Shaping a minibinder against NikD

The target is NikD, the ATP-binding protein of a nickel import system: MIDPLLSVRDLHVQFRTDEGVVRAVDGISFDVAPGETVCVVGESGSGKTVACESITKLIPMPPGEIAGGEVVFDGEDLTDATEKQLQSIRGDRIAHIFQDPQGALNPVYPVGAQIVEAVRLHSDVSKEAARDRAIDLLDRVGIPEATNRVDDYPHEFSGGMKQRVVIAMALAADPDLLIADEPTTALDVTIQSQILSLLRDLQAEFGMSIIFVTHNLGVVAEIADRVVVMYAGKVMETGSVHDVFERPSHPYTKALLECLPGVGHSMEPIGGTLPDLTAPPEGCRFNPRCPYATDDCRSGDHPELLEAAPDHRAACVYYGPGYDASVIRGESDSEARATDGGHSGSDATGGDAR

The starting design is a minibinder of 91 residues: MSYERLSEEQLRAASDFHRANPDKLDNPGDFDAENLRDLDIDDLARFLIYLGLATGQPVTVRRGNREVTFDPENGSPEEFVRDLADLLRRR

The predicted pose of the binder on its target:
């Protein structure tokens, strides 16, 4: 059995606020295999950013705390790692690209100088060799005339070019894992597609793993190998990108796909709002917004991730005893062909309403 | 921690000053007053204040066993300029 590069098990992350305890991540588990791109997807406030920042304990503590669970990276347990140990991993084996690229770059210093510092932090190279590396990285991420621009300041780059510089800096130490949090959200569609293509090419070349946090299912379709769907601090569905898009197995995922242009049949956002995480609903956390909700969905504990198909799991009572999974998944292609109906039972909804 | 996002004009002022003085300003964690003494005090103070505000981190200048720090969360820019001028003066 091949061990995952990253293993997250029953992770609990909470924040103490004036309004109560917010359980932003409330018992989640997922793996990232070597060379794999895992997209963590969900609406704003689903806990996806907190989950990914908690891997290296980047959340502010206080008011945040890791209340439980285990994080193992390449066989090493990060759960009890000291801040010094985590600082040695951040920017070396695990690189982060944050939601706001403005915080990644010091605006009053040249971009090349910052990449040189990052290169030299983790290797014993001369300042001159590190500068050649910085120019090479800038060229590799598609900054035109990188030799001329290495001495430019972050504010002298367009938003799309600034994002390419941020990627170059993240690659300075040749990481094993890149955690990218909505790195394309502020970019127009054309530039977004270029950045996604760039990340795929870099991953293939370096063999690195990627966790890609996004609310945009179109992005997921372009870059993911596997998908982790989050809602209200829980994982609702996991599977390959192909399986999740062809046979979405949680009502939340179906609703998200139904709104996606070119996939779904609706241009409307999902009705309702994210629940209050200081007092989440009993049962399935999606039940107030779920068109398939039954009394079992409205009481008791949130459903466990159950097998919907091989390597495809969903946190929905419909995969447990007494329920018909085809209510959610619809009929298979072989069943549809047998009836000569030819219709997929999948009702996908598209894109995040954001 | 509390810090402010700088305007484009403020960022340009800071980067222009750094570009004119790269050999003196390249070590943000290790500013030595002896290297900075011949710079315009108002321009230097502005650069150091903007660096602190942009990064959200304290900025310290040292001279022997003396030091002056701008704290972007709690510091007074006016007090910092005065203390920095005093640090840079020959005793």
């Amino acid at each position: 059995m091949i061990d995952p590069l990253l293993s997250v098990r029953d992770l609990h992350v909470q924040f103490r606020t004036d309004e109560g305890v917010v359980r932003a991540v409330d018992g989640i588990s997922f793996d990232v295999a070597p060379g794999e791109t895992v997209c963590v997807v969900g609406e704003s406030g689903s806990g996806k950013t907190v989950a990914c920042e908690s891997i290296t304990k980047l959340i502010p503590m206080p008011p945040g705390e890791i209340a439980g669970g285990e994080v193992v990276f390449d066989g090493e347990d990060l759960t009890d790692a000291t801040e010094k140990q985590l600082q040695s991993i951040r920017g070396d084996r695990i690189a982060h690209i944050f939601q706001d690229p403005q915080g990644a770059l010091n605006p009053v210093y040249p971009v090349g100088a910052q990449i040189v510092e990052a290169v030299r932090l983790h290797s014993d190279v001369s300042k001159e060799a590190a500068r050649d590396r910085a120019i090479d990285l800038l060229d590799r991420v598609g900054i035109p005339e990188a030799t001329n621009r290495v001495d430019d300041y972050p504010h002298e780059f367009s938003g799309g070019m600034k994002q390419r510089v941020v990627i170059a800096m993240a690659l300075a130490a040749d990481p094993d894992l890149l955690i990218a949090d909505e790195p394309t959200t502020a970019l127009d569609v054309t530039i977004q597609s270029q950045i996604l293509s760039l990340l795929r090419d870099l991953q293939a070349e370096f063999g690195m793993s990627i966790i890609f946090v996004t609310h945009n299912l179109g992005v997921v379709a372009e870059i993911a190998d596997r998908v982790v769907v989050m809602y209200a601090g829980k994982v609702m569905e996991t599977g390959s990108v192909h399986d999740v898009f062809e046979r979405p197995s949680h009502p939340y995922t179906k609703a998200l796909l139904e709104c996606l242009p070119g996939v779904g049949h609706s241009m409307e956002p999902i009705g309702g709002t994210l629940p209050d995480l200081t007092a989440p609903p009993e049962g399935c956390r999606f039940n107030p917004r779920c068109p398939y909700a039954t009394d079992d969905c409205r009481s008791g504990d949130h459903p466990e991730l159950l097998e919907a198909a091989p390597d495809h799991r969903a946190a929905c009572v419909y995969y447990g005893p007494g329920y018909d999974a085809s209510v959610i998944r619809g009929e298979s292609d072989s069943e549809a062909r047998a009836t000569d109906g030819g219709h997929s039972g999948s009702d996908a909804t598209g894109g995040d309403a954001r | 921690m509390s810090y402010e996002r700088l305007s484009e004009e403020q960022l340009r002022a800071a980067s222009d000053f750094h570009r004119a003085n790269p050999d003196k300003l390249d070590n943000p964690g290790d500013f030595d007053a002896e290297n900075l003494r011949d710079l315009d005090i108002d321009d230097l103070a502005r650069f150091l204040i903007y660096l602190g505000l942009a990064t959200g981190q304290p900025v310290t200048v040292r001279r022997g066993n003396r030091e002056v720090t701008f704290d972007p969360e709690n510091g007074s820019p006016e007090e910092f300029v005065r203390d920095l001028a005093d640090l840079l003066r020959r005793r």

Every structure and outcome here is a computed prediction, and none has been measured.

The site centres on a target loop running from Pro107 through Val108 and Tyr109 to Pro110, together with Tyr153, His155 and Glu156. The binder's first helix lies across both stretches, while its third helix sets Phe47, Leu51 and Ala54 against the loop. Throughout, residues numbered 100 or above are the target's and lower numbers are the binder's. Each round alters the working design, meaning the best one so far.

Suppose we can afford only variants that improve binding. Does the combination of R5K, L11T and F47M qualify? It doesn't; predicted binding goes down, and the starting design stays. Lys5, in the opening loop, grazes the target's Asp100 and Gln102, and Thr11 keeps leucine's contacts with Pro107 and His155. Met47 reaches Tyr109 but loses phenylalanine's contact with Val108. That loss may contribute, though the substitutions cannot be separated. The binder's Tyr3 gains contacts from Gly103 to Leu105 without rescuing the variant.

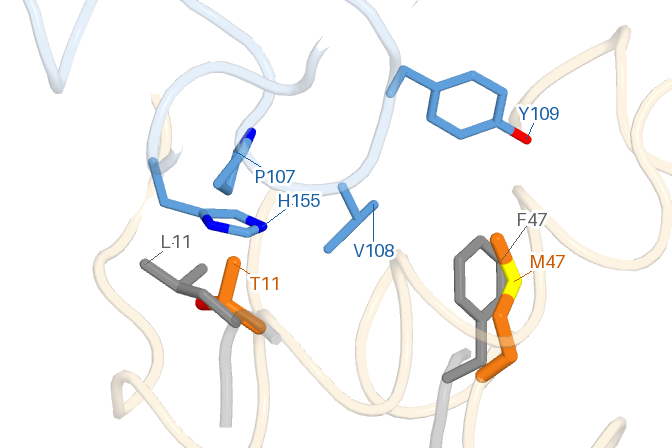
L11T and F47M beside Pro107, Val108, Tyr109 and His155, with old side chains gray, new ones orange and target residues blue. In every panel, a dashed line is a polar contact in that particular model; the discussion ignores those that don't recur across predictions.

How does S15A stack up against the working design? Behind it in predicted binding. Ser15, in the first helix, hydrogen bonds to the target's His155 and rests against it. Alanine keeps the contacts with Tyr153 but loses His155, as does the binder's Leu11. Since only a hydroxyl is removed, that small polar group probably helps seat the helix.

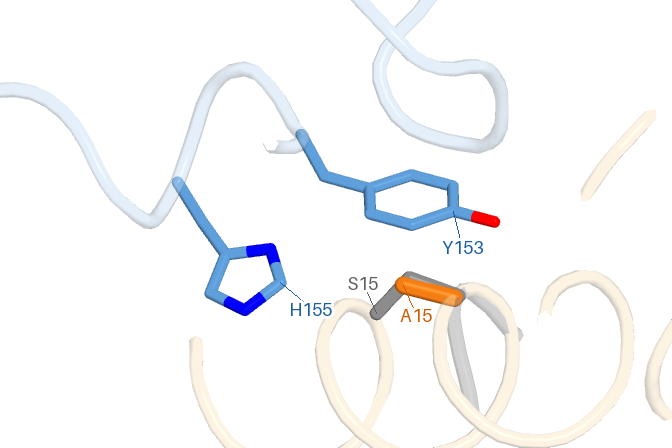
S15A beside the target's Tyr153 and His155.

Does the R5L variant bind less or more avidly than the working design? Far less avidly, the prediction says. Arg5 has no consistent target contact, yet with leucine in this loop the binder cannot be placed reliably. The substitution removes a charge and adds a greasy side chain, but the contacts do not explain so large a drop.

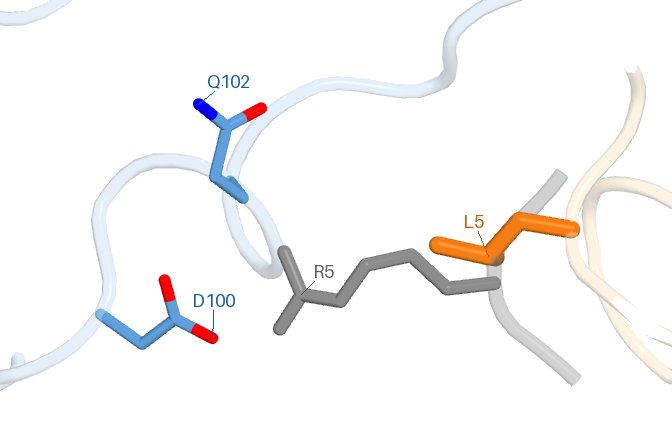
R5L with the target's Asp100 and Gln102.

Would S15Y, H18W and R19H together help or hurt the interaction? They are predicted to hurt badly, leaving no dependable bound arrangement. All three original residues meet the target's Tyr153 from the first helix. His18 also lies against Tyr109 and Pro110, and Arg19 forms a salt bridge with Glu156. Larger rings at 15 and 18 may crowd this patch, and a mostly neutral histidine is a poor stand-in for arginine.

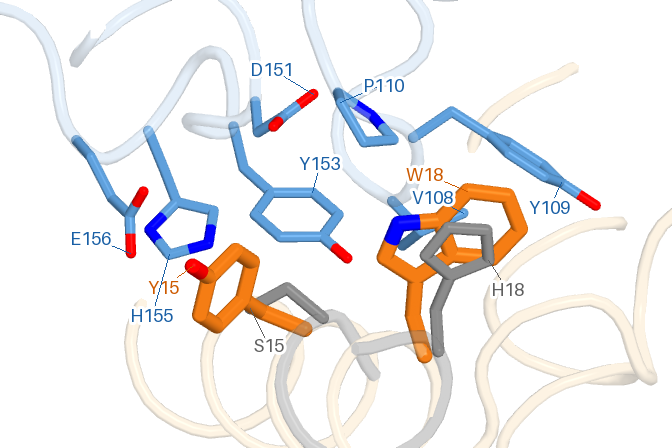
H18W and S15Y laid onto the earlier pose, near the target's Tyr109, Pro110, Tyr153 and His155.

Do E8D, A14S and F31V strengthen the binder's hold? No, modelled binding gets much weaker, and the binder's position becomes uncertain. In the first helix, Glu8 hydrogen bonds to the target's His155 and Ala14 sits against Val108, while the loop residue Phe31 only skims Tyr109. Aspartate may fall short, serine may suit a nonpolar neighbour poorly, or valine may unsettle the loop.

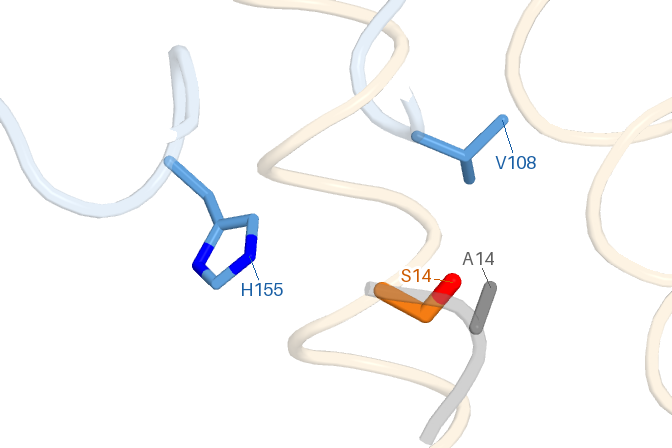
A14S laid onto the earlier pose, with the target's Val108 and His155.

Should we expect N27Y to leave binding intact, or change it? Change it, for the better in the prediction, and this variant becomes the working design. Asn27, in a binder loop, has no lasting contact. Tyrosine there lies against the target's Tyr109 and the helix residues Ala113, Gln114 and Glu117. The binder's Asp26 also gains a salt bridge with Lys127, while Pro28 eases off Tyr109. The broad ring probably helps by covering surface that asparagine leaves unused.

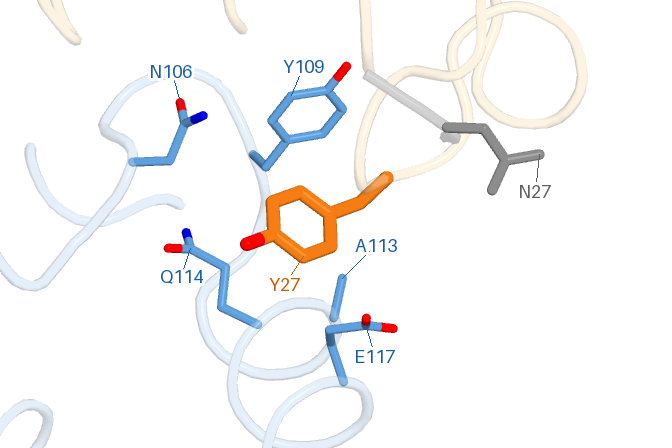
N27Y, with the old binder laid onto the new pose, beside the target's Tyr109, Ala113, Gln114 and Glu117.

If only better binders earn a place, does a variant with R12Q, G29L and L51R qualify? It doesn't; predicted binding falls sharply, and no trustworthy placement emerges. Beforehand, Arg12 leans on the target's His155, Gly29 brushes Tyr109, and Leu51 covers Val108 and Tyr109. Pushing a charge from the third helix onto that hydrophobic patch is a plausible cause, though L51R is not tested alone.

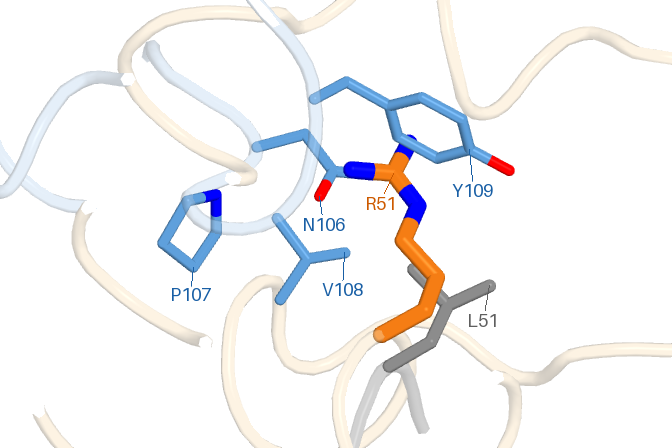
L51R laid onto the earlier pose, near the target's Pro107, Val108 and Tyr109.

Where does a variant with R12Q, A14L and P28M stand against the working design? Far behind it in computed binding. Gln12 still meets the target's His155, and Leu14 still meets Val108. In the loop, Met28 presses on Glu117, which proline only grazes, and Tyr27 gains a hydrogen bond to the same residue. These contacts do not account for the loss, a reminder that added contacts need not improve a design.

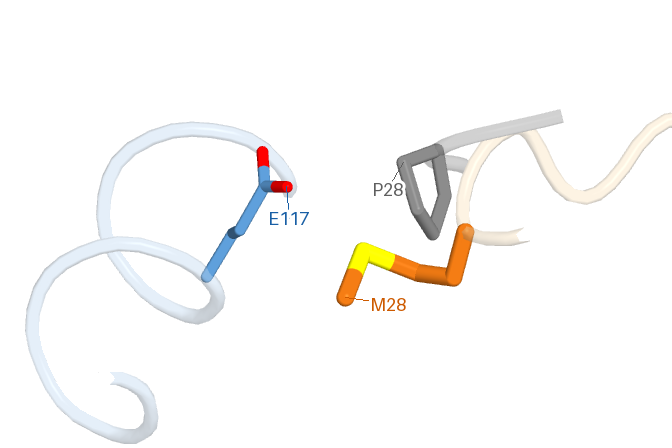
P28M beside the target's Glu117.

With D26W, Y27N and T55Q, does the design bind less or more avidly? Less avidly, as modelled. Trp26 takes over the target surface that Tyr27 covered, Pro28 returns to Tyr109, and Gln55 in the third helix hydrogen bonds to Asn106. However, the salt bridge to Lys127 is gone, and Asn27 hardly reaches Tyr109. The working design may do better because it offers the ring and the charge pair together.

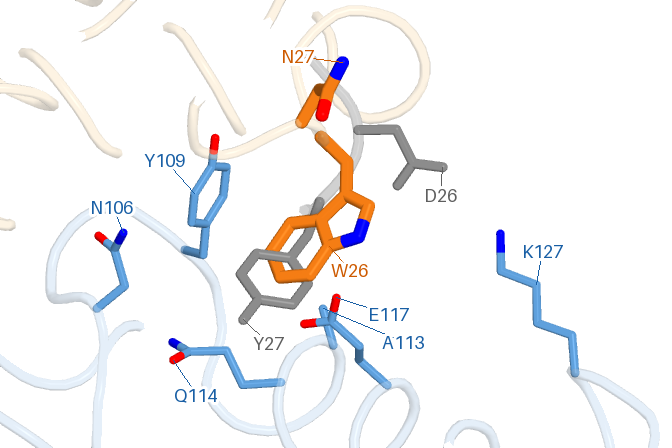
D26W and Y27N near the target's Tyr109, Gln114, Glu117 and Lys127.

Would H18Y, R19V and Y27H help or hurt? Hurt, by a wide predicted margin, with no clear way of docking left. Valine cannot replace Arg19's salt bridge to the target's Glu156. Tyrosine may not fit His18's place among Tyr109, Pro110 and Tyr153, and histidine at 27 offers a smaller ring. Any of these could contribute.

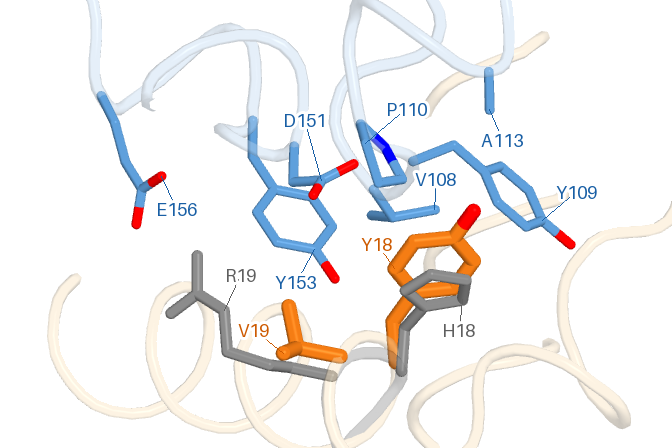
H18Y and R19V laid onto the earlier pose, near the target's Tyr109, Pro110, Tyr153 and Glu156.

Do D26P, Y27A and T55R tighten the binder's grip? No, binding is predicted to weaken greatly. Pro26 gives up the salt bridge with the target's Lys127. Ala27 still touches Tyr109 but loses Ala113, Gln114 and Glu117, and Arg55, like threonine, only brushes Asn106. The likeliest explanation is that the binder's loop loses both ring and charge, with nothing to replace them.

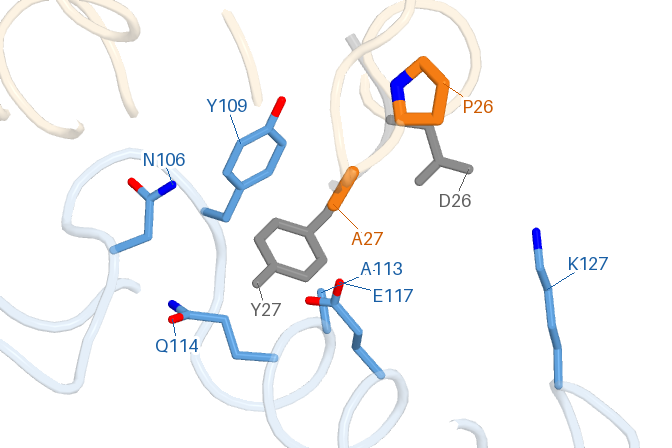
Y27A and D26P near the target's Tyr109, Ala113, Glu117 and Lys127.

Should we expect L11Q, I41L and T69V to preserve binding, or change it? Predicted binding changes for the better, and all three join the working design. Gln11 keeps leucine's contacts with the target's Pro107 and His155, while positions 41, in the third helix, and 69, in the second strand, make no regular contact before or after. The binder's Tyr3 gains a backbone-to-backbone hydrogen bond with Gly103 and settles against Ala104 and Leu105. Meanwhile, backbone hydrogen bonds from Ser15 to Tyr153 and from Leu25 to Tyr109 disappear. Tyr3 may contribute, but it makes the same gains in the unsuccessful first round, and no single substitution can take the credit.

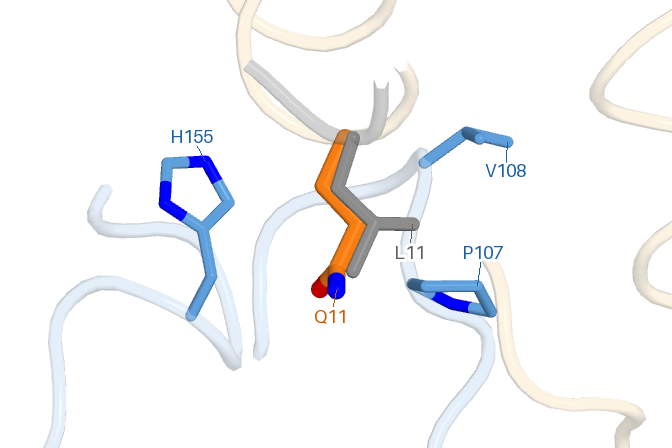
L11Q beside the target's Pro107, Val108 and His155.

On a budget reserved for improvements, do R12I, H18V and D26E qualify? They don't; expected binding drops steeply, and the working design stays. Ile12 sits more fully against the target's His155 than arginine does. But Val18 keeps only Tyr109, losing Pro110 and Tyr153 along with histidine's hydrogen bond, and Glu26 misses the Lys127 salt bridge despite keeping the charge. Tyr3 also lets go of Gly103 and Ala104. Side-chain shape and length seem to matter here, although the effects are entangled.

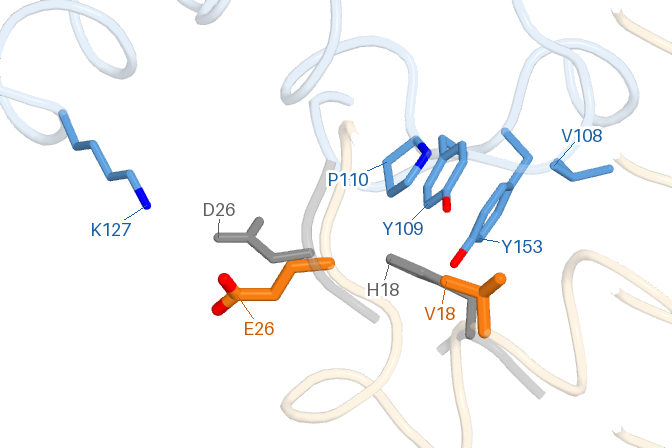
H18V and D26E near the target's Tyr109, Pro110, Lys127 and Tyr153.

The best design overall carries L11Q, N27Y, I41L and T69V. Its interface is modelled with confidence, and it is predicted to bind far better than the start.

Its sequence is: MSYERLSEEQQRAASDFHRANPDKLDYPGDFDAENLRDLDLDDLARFLIYLGLATGQPVTVRRGNREVVFDPENGSPEEFVRDLADLLRRR

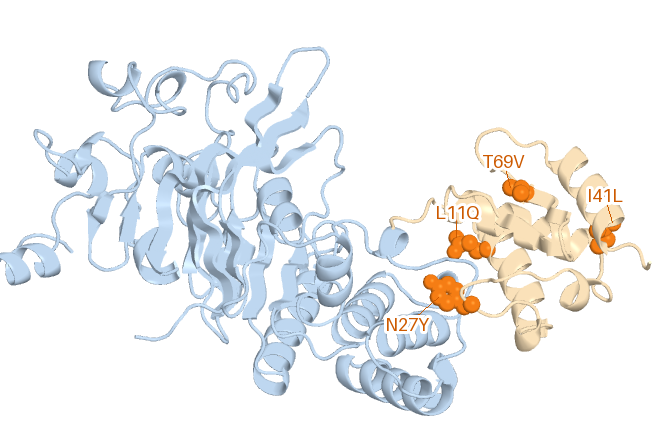
The whole final complex, with the target pale blue, the binder pale orange and the side chains that differ from the start as orange spheres.

What, then, does NikD want from a binder? The predictions favor nonpolar cover for its Pro107 to Tyr109 stretch, supplied by the binder's Leu6, Ala14, Phe47, Leu51 and Ala54. Along the first helix they favor specific polar partners: a small hydroxyl at 15 for His155, histidine at 18 for Tyr153, and arginine at 19 for Glu156, with Gln11 spanning Pro107 and His155. In the following loop they favor tyrosine at 27, which lies between Tyr109 and the neighbouring target helix and hydrogen bonds to Glu117 in the final model, alongside aspartate at 26 for Lys127. Near the binder's N terminus, Tyr3 pairs with the backbone of Gly103, and Arg5 now hydrogen bonds to Gln102.

The clearest predicted lessons come from single substitutions: put tyrosine at 27, and avoid alanine at 15 and leucine at 5. Less certainly, because these changes come in groups, the predictions disfavor replacing Ala14, His18, Arg19 or Asp26, shrinking the side chain at 27, and placing a charge at 51.